Engineer: The target is a colicin E3/pyocin S6 family cytotoxin from Paraburkholderia, possibly just one domain: MATLNAGGNGGDGRQTNPSKADSPVWQGLNNAGKGIKTDGQLFYEWDYTHSDIEVYNKRGEHLGSMDPVTGQIYKPAVRGRTLNR

The starting design is an 85-residue minibinder: QSALARAIEKLREMVQRYRAQLEASGDDDERERIFEAMLEEQRELQAESGLSPRESFTFNGEFRNMLFELWDLLLDRLRRRSSSQ

Predicted complex (target, then binder):
């Protein structure tokens, strides 16, 4: 169906990406307070708009967006995006 | 040498190539294109390396660590160039 293939989320209310609770990557990370997660080096914030994971260094500088199923960085860093703590 | 070890070795070499391009670039739009090209090549390298799902997860983590080191160094250089004024 053409409307279902418009490159967005599912057209009948289903998510095409996992929820935060269903992300194996997110669930495998450690809590770092205030809804942020960490693996000891990097910091991770869930992006509810895109259902993916934003990745930051310890200075809060954006490094890219991560696929919540595979852990692959699939979008580059966005200039000026910072971890909101 | 395992498939994972070979893949990580190739990944490191690839990241060094793109690091040189990023360091040489003075244009934010060009750096974004270079980053996108690096993400595509990393995706192709992973796909051709014959990795198990567990190995792919490890590979993705190593790439994130390399991106962390790369980005931190690049930001330091940009700040130093600005302060030389």
């Amino acid at each position: 169906m053409a409307t279902l293939n418009a490159g967005g989320n599912g057209g009948d209310g289903r998510q095409t990406n996992p929820s935060k609770a269903d992300s194996p990557v997110w669930q495998g990370l450690n809590n770092a307070g205030k809804g942020i997660k960490t693996d000891g080096q990097l910091f991770y914030e869930w992006d509810y708009t895109h259902s993916d994971i934003e990745v930051y260094n310890k200075r809060g500088e954006h490094l890219g967006s991560m696929d919540p199923v595979t852990g692959q960085i699939y979008k580059p860093a966005v200039r000026g995006r910072t971890l909101n703590r | 040498q395992s498939a994972l070890a070979r893949a990580i070795e190739k990944l490191r070499e690839m990241v060094q190539r793109y690091r040189a391009q990023l360091e040489a670039s003075g244009d934010d739009d060009e750096r974004e294109r270079i980053f996108e090209a690096m993400l595509e090549e990393q995706r192709e390298l992973q796909a051709e390396s014959g990795l198990s799902p567990r190995e792919s997860f490890t590979f993705n983590g190593e790439f994130r660590n390399m991106l962390f080191e790369l980005w931190d160094l690049l930001l330091d250089r940009l700040r130093r160039r600005s302060s030389s004024q």

How does it sit?

Analyst: Its second and third helices lie against target loops and strands. Binder Leu39, Arg64 and Leu67 gather around target Ile73, while binder Trp71 rests on target Leu63 and Ala77. All structures and binding outcomes here are computed, not measured.

Engineer: Each design modifies the best binder so far, the incumbent. What happens to binding with Leu39Gln/Gln42Lys/Asp72Gln? Leu39 packs against target Ile73, Lys75 and Pro76, Gln42 hydrogen-bonds to target Gln72, and Asp72 pairs with target Arg59.

Analyst: Predicted binding deteriorates sharply, and no reliable pose emerges. Losing a hydrophobic contact and a salt bridge together could explain it, but the swaps cannot be separated.

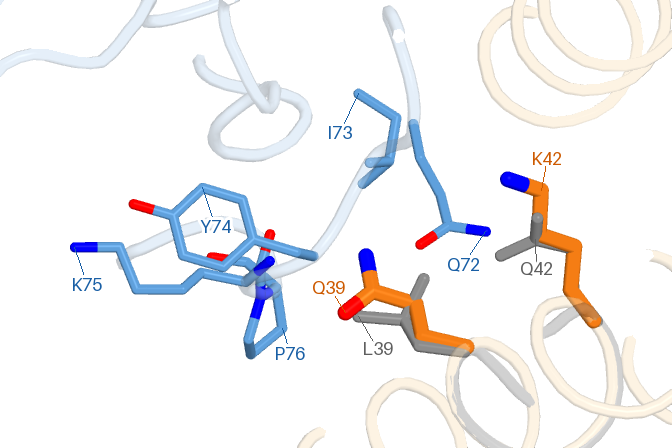
Leu39Gln/Gln42Lys overlaid on the earlier pose near target Gln72 to Pro76, with old side chains gray, new ones orange and target residues blue. Here and below, any dashes link polar atoms that lie close in one sampled model; the discussion ignores those that don't recur across predictions.

Engineer: Is complex formation favoured by Arg43Tyr/Arg64Ala? Arg43 grazes target Gln72 and Tyr74. Arg64 lies on target Met66 and Ile73 and hydrogen-bonds to the Gly71 backbone.

Analyst: Strongly disfavoured in the prediction, again without a dependable pose. I suspect Arg64Ala, since alanine has neither arginine's reach nor its hydrogen-bonding tip.

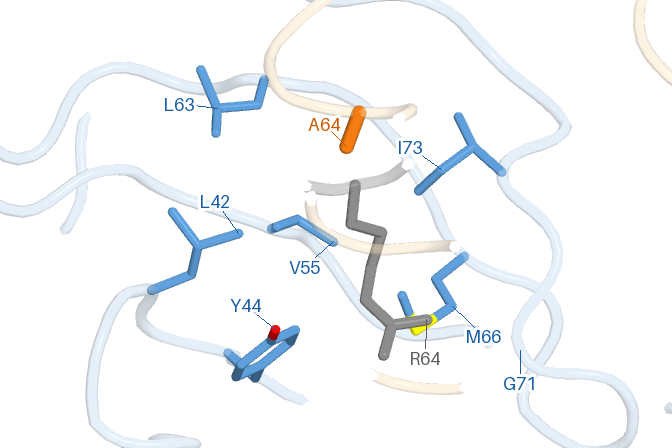
Arg64Ala with target Met66, Gly71, Ile73 and their neighbours.

Engineer: Does Phe68Ser weaken or strengthen the grip? This third-helix ring sits against target Leu42, Asn57 and Leu63.

Analyst: It strengthens the predicted grip, giving a new incumbent. Serine only brushes those residues, and binder Asp76 loses its salt bridge to target Arg59, so contacts alone don't explain the gain. Perhaps a small polar group fits this partly polar patch more comfortably.

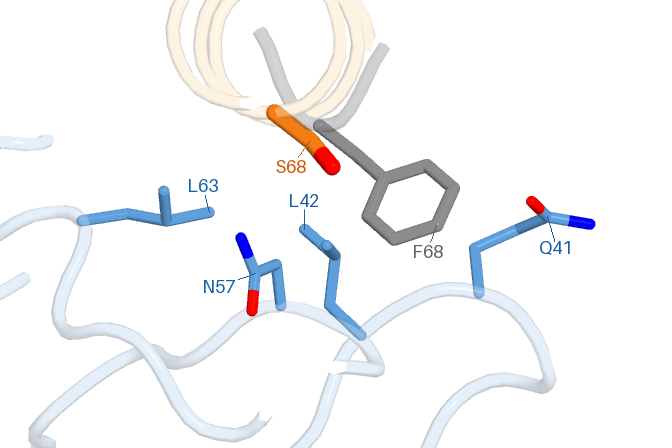
Phe68Ser beside target Leu42, Asn57 and Leu63.

Engineer: What happens with Leu67Ala next door, where leucine rests on target Ile73?

Analyst: Modelled binding deteriorates badly. Alanine makes no lasting contact, and binder Phe35 comes off target Pro76 and Ala77, although the binder's Asp76 salt bridge returns. Covering Ile73 apparently takes a longer nonpolar side chain.

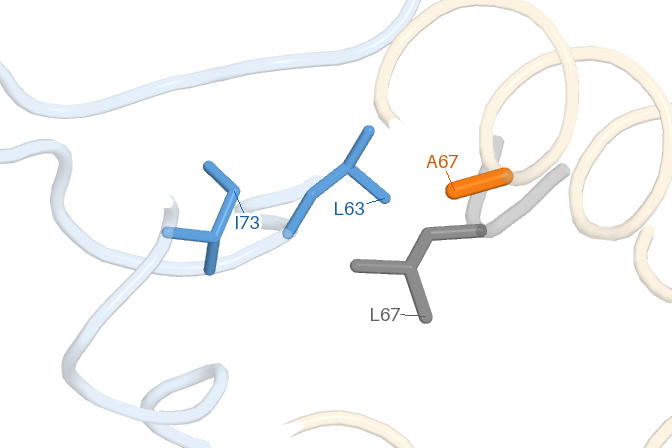
Leu67Ala near target Leu63 and Ile73.

Engineer: Is the complex favoured by Asp28Glu/Phe63Trp/Leu75Asn? The old residues touch target Arg79, Ile73 and Glu61, respectively.

Analyst: Disfavoured, by prediction. Glu28 forms a salt bridge with target Arg79, Trp63 stays on Ile73, and Asn75 hydrogen-bonds to Glu61. But binder Leu39 leaves target Ile73, and binder Phe35 again loses its packing. The larger tryptophan may crowd the site, though no swap is isolated.

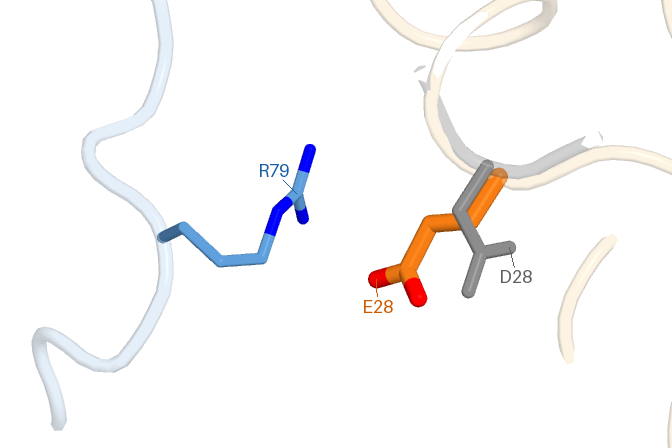
Asp28Glu beside target Arg79, with the old binder overlaid on the new pose.

Engineer: How does Asn60Ala/Phe63Gln/Ser84Ala affect the grip? Asn60 hydrogen-bonds to the backbone of target Thr70, Phe63 leans on target Ile73, and Ser84, in the tail, has no regular partner.

Analyst: The computed grip strengthens, and all three are kept. Ala60 still sits against target Gly71 and Gln72, while Ala84 stays free. Gln63 packs on target Gln72 and Ile73 and hydrogen-bonds to the Ile73 backbone. Satisfying that backbone may offset the lost hydrogen bonds from binder positions 42 and 60, but the credit belongs to the set.

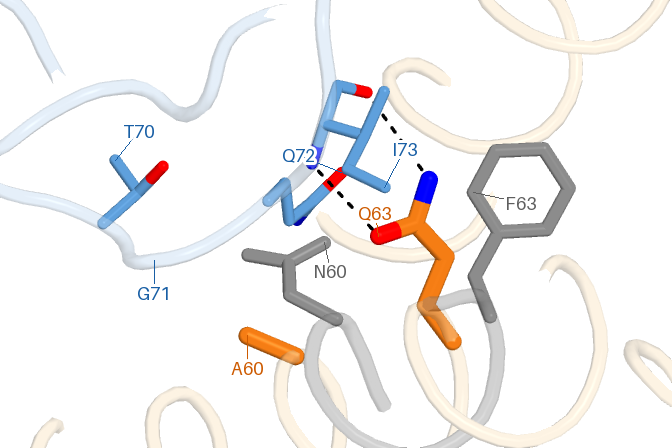
Asn60Ala/Phe63Gln along target Thr70 to Ile73.

Engineer: What happens with Asp72Thr? The aspartate now hydrogen-bonds to target Asn57 as well as pairing with Arg59.

Analyst: Binding is expected to deteriorate. Threonine hardly reaches either partner, and a neutral hydroxyl cannot replace a salt bridge, so the charge probably matters.

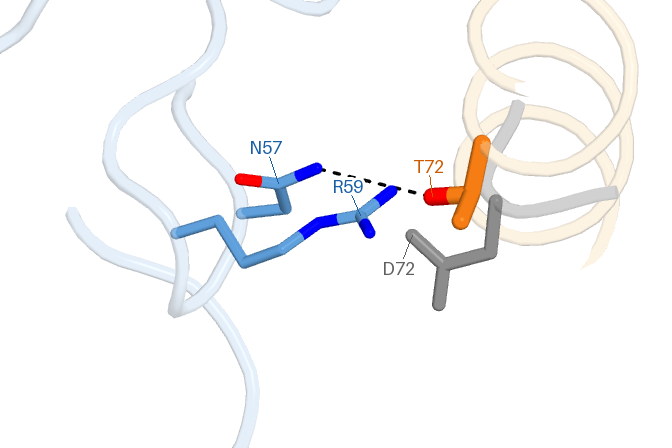
Asp72Thr facing target Asn57 and Arg59.

Engineer: Is the complex favoured by Glu32Gln/Leu39Val, both in the second helix? Glu32 has no stable contact, and Leu39 spans target Ile73, Lys75 and Pro76.

Analyst: Heavily disfavoured in the model. Gln32 skims target Pro76, and Val39 packs only against Tyr74. Binder Gln46 gains a hydrogen bond to target Gln72, but valine seems too short to bridge the loop as leucine does.

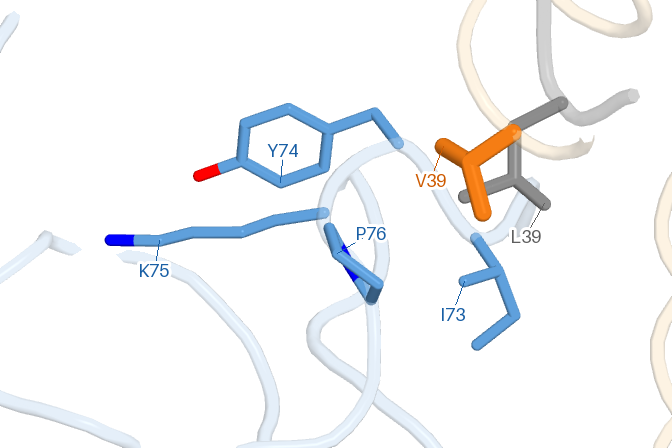
Leu39Val against target Ile73 to Pro76.

Engineer: Does Glu32Gln/Leu67Met/Leu75Thr weaken or strengthen the grip? Glu32 is unengaged, Leu67 covers target Ile73, and Leu75 contacts target Glu61.

Analyst: The predicted grip strengthens, making this the incumbent. Gln32 settles on target Pro76, and Met67 keeps Ile73 covered, as a long nonpolar chain can. Thr75 makes little contact, while binder Trp71 gains a hydrogen bond to target Glu61. Binder Asp72 loses its hydrogen bond and binder Arg79 its salt bridge. No swap earns sole credit, but Glu32Gln's presence here points to Leu39Val as the previous design's problem.

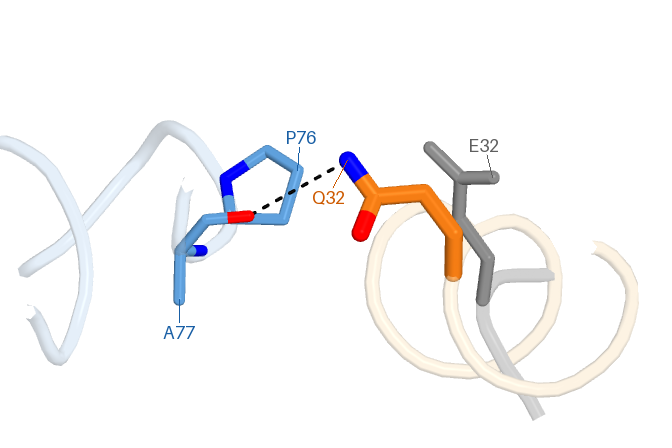
Glu32Gln near target Pro76 and Ala77.

Engineer: What happens with Arg43Asn/Gln46His/Ser68Ile? Arg43 now hydrogen-bonds to the backbone of target Tyr74, Gln46 grazes target Gln72, and Ser68 touches target Leu42.

Analyst: Computed binding deteriorates steeply. Asn43 and His46 both hydrogen-bond to target Gln72, and Ile68 packs against Gln41 and Leu42. However, binder Arg64 loses a hydrogen bond to target Tyr44, and the recent gains at binder Gln32 and Trp71 disappear. The new contacts may come at the cost of shifting the helices.

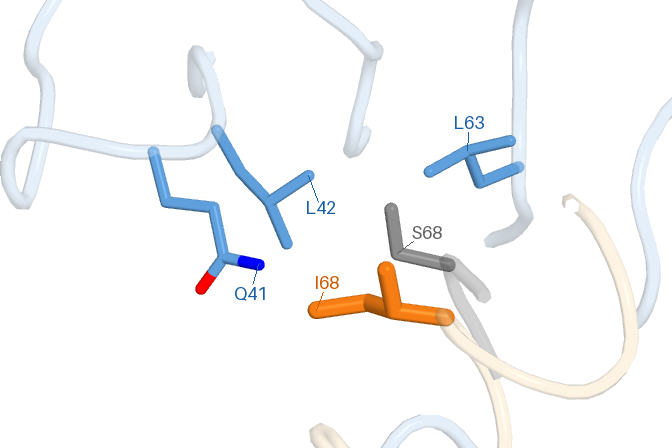
Ser68Ile beside target Gln41, Leu42 and Leu63.

Engineer: Is the complex favoured by Gln46Lys/Thr58Arg? Gln46 lightly touches target Gln72, and Thr58 has no steady partner.

Analyst: Favoured in the prediction, so both carry forward. Lys46 packs against target Gln72, while Arg58 remains unengaged. Binder Leu39 adds target Tyr74, and binder Arg43 hydrogen-bonds to the backbone of target Gly11. Lysine's long chain may help seat the second helix, though an indirect effect of Arg58 is possible.

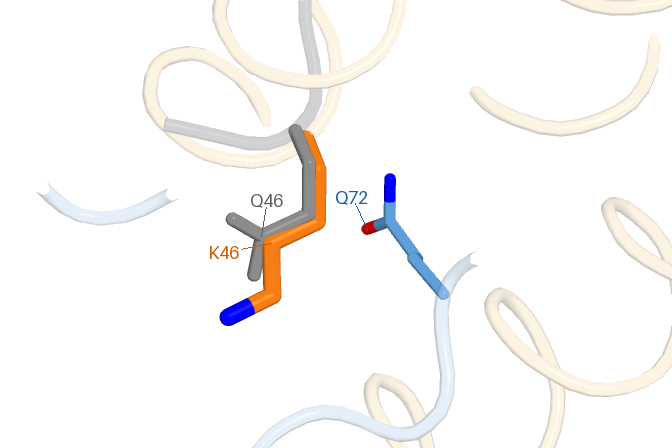
Gln46Lys beside target Gln72.

Engineer: How does Phe35Tyr/Ser56Thr affect the grip? Phe35 now just brushes target Pro76, and Ser56 makes no consistent contact.

Analyst: It weakens the modelled grip. Tyr35 packs on target Pro76 and hydrogen-bonds to the Leu63 backbone, while Thr56 grazes Thr70. But binder Leu39 and Arg43 lose their new contacts, and binder Phe59 leaves target Gln72. Accommodating the hydroxyl may displace useful packing, although either swap could be responsible.

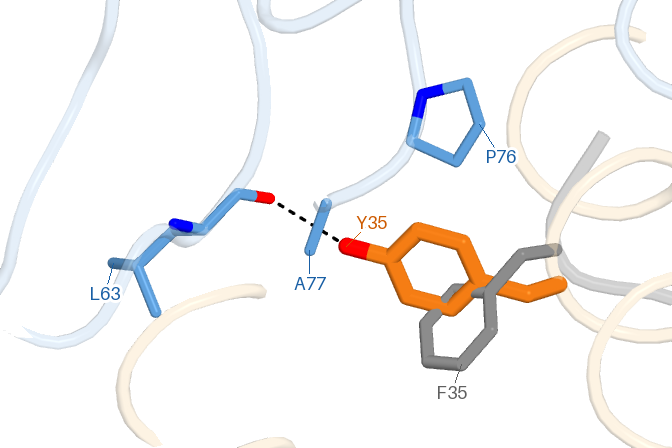
Phe35Tyr among target Leu63, Pro76 and Ala77.

Engineer: What happens with Leu39Val/Arg43Val/Ser83Ala? Leu39 covers target Ile73 through Pro76, Arg43 holds target Gly11, and Ser83 is free in the tail.

Analyst: Predicted binding deteriorates severely, with no trustworthy pose. Shortening Leu39 is again a suspect, but removing the arginine could also contribute.

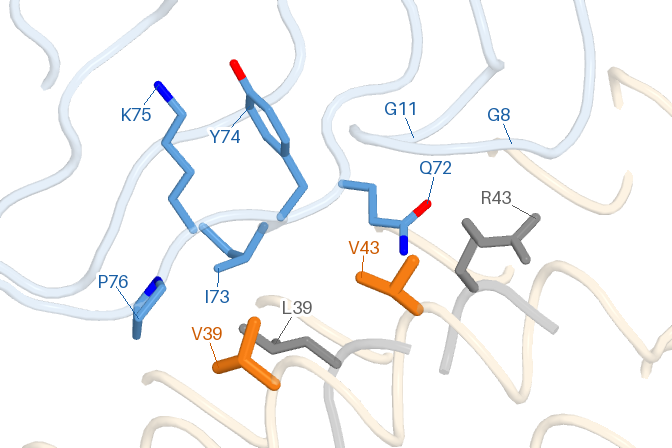
Leu39Val/Arg43Val near target Gly11 and Gln72 to Pro76.

Engineer: Is the complex favoured by Arg81Lys, at a tail position with no lasting target contact?

Analyst: Predicted formation is essentially unaffected, and the incumbent stays. Lysine keeps the charge and is equally unengaged. Binder Arg43 loses its hydrogen bond to target Gly11, at no evident cost.

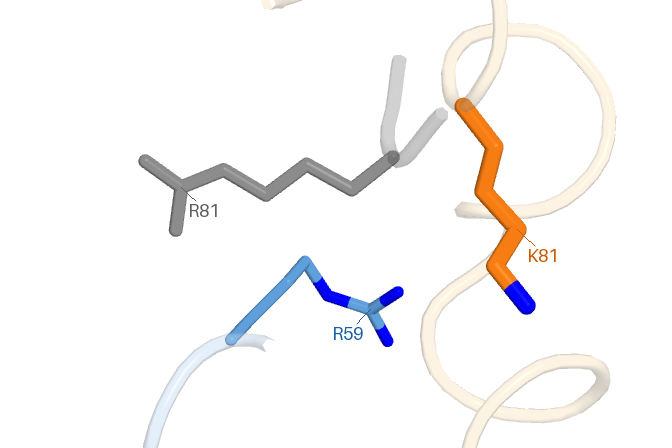
Arg81Lys and target Arg59, with the old binder overlaid on the new pose.

Engineer: Does Arg43Val alone weaken or strengthen the grip? The arginine packs against target Gly11 and hydrogen-bonds to its backbone.

Analyst: Neither: the computed grip is about the same, so the swap isn't kept. Valine touches target Gly10 instead, and binder Phe59 leaves target Gln72. The arginine's hydrogen bond looks dispensable, which shifts suspicion for the earlier triple swap onto Leu39Val.

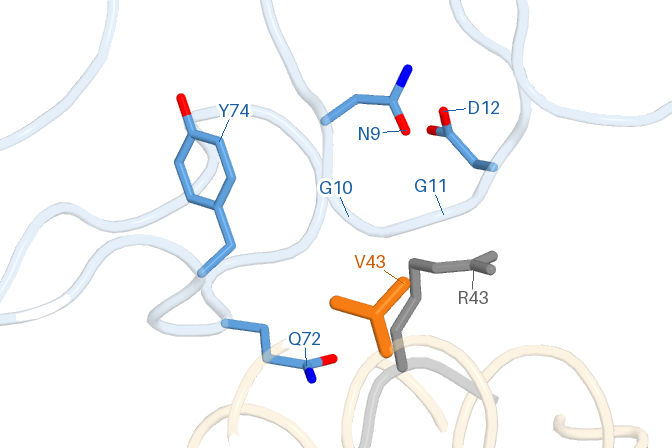
Arg43Val near target Asn9 to Asp12, Gln72 and Tyr74.

Engineer: What happens with Phe35Tyr/Leu39Val? Phe35 skims target Pro76, and Leu39 lies across target Ile73 through Pro76.

Analyst: Modelled binding deteriorates drastically, and the pose is unresolved. Leu39 is never swapped alone, but every design replacing it fares far worse, suggesting that both its length and its hydrophobicity matter.

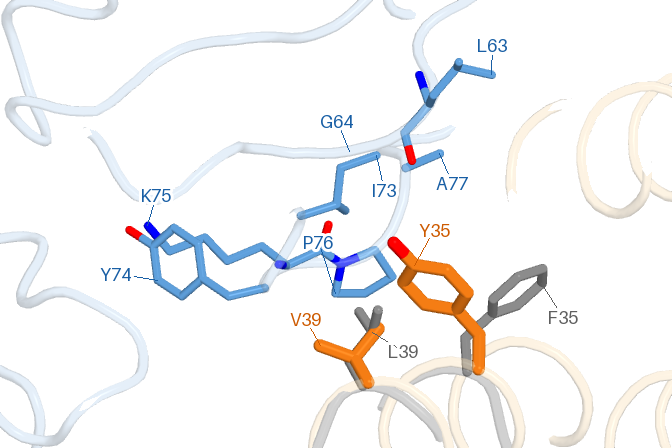
Phe35Tyr/Leu39Val overlaid on the earlier pose near target Leu63 and Ile73 to Ala77.

Engineer: Is the complex favoured by Ser68Ile alone? The serine now barely meets target Leu42, Asn57 and Leu63.

Analyst: Strongly disfavoured in the prediction. Isoleucine packs against target Leu42, but binder Arg64, one turn away, loses its salt bridge to target Asp39 and its hydrogen bond and packing with Tyr44. Since serine also beats phenylalanine, hydrophobic bulk here probably hinders the helix from seating. This swap could also account for the decline with Arg43Asn/Gln46His/Ser68Ile.

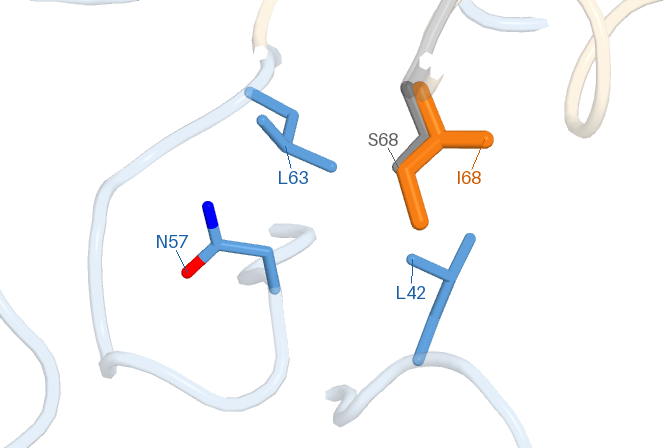
Ser68Ile among target Leu42, Asn57 and Leu63.

Engineer: Which design is best overall?

Analyst: The incumbent carrying Glu32Gln/Gln46Lys/Thr58Arg/Asn60Ala/Phe63Gln/Leu67Met/Phe68Ser/Leu75Thr/Ser84Ala. It is predicted to bind far better than the start, with a confidently modelled interface. Its sequence is: QSALARAIEKLREMVQRYRAQLEASGDDDERQRIFEAMLEEQRELKAESGLSPRESFRFAGEQRNMMSELWDLLTDRLRRRSSAQ

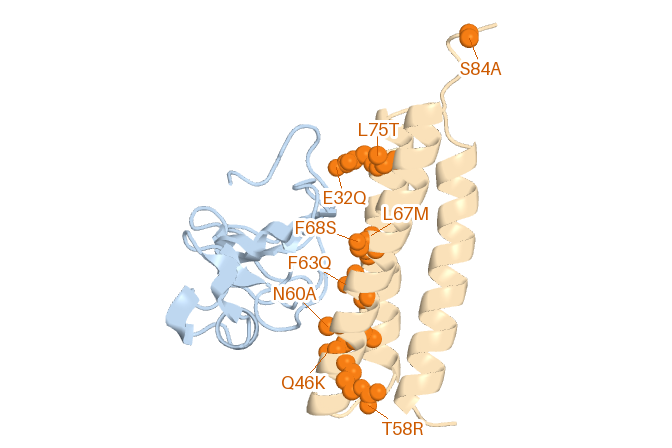
The final complex, with the target pale blue, the binder pale orange and side chains that differ from the start as orange spheres.

Engineer: What does this target want from a binder?

Analyst: The predictions favour close coverage of the target loop from Gly71 to Pro76. That means leucine at binder position 39 and a long nonpolar chain, leucine or methionine, at 67. Binder Arg64 reaches from that loop to target Asp39 and Tyr44, and an acid at binder position 72 suits target Arg59. Binder Trp71, never swapped, covers target Leu63 and Ala77. Binder Gln63 against the loop's backbone, Lys46 on target Gln72 and Gln32 on target Pro76 also fit, though each arrives with other swaps.

On the binder, the predictions favour a small side chain such as serine at 68 and tolerate valine at 43 and lysine at 81. They argue against shortening 39, 64 or 67, neutralising 72, or putting hydrophobic bulk at 68. An added hydrogen bond seems to be a poor trade when it disturbs the packing around that loop.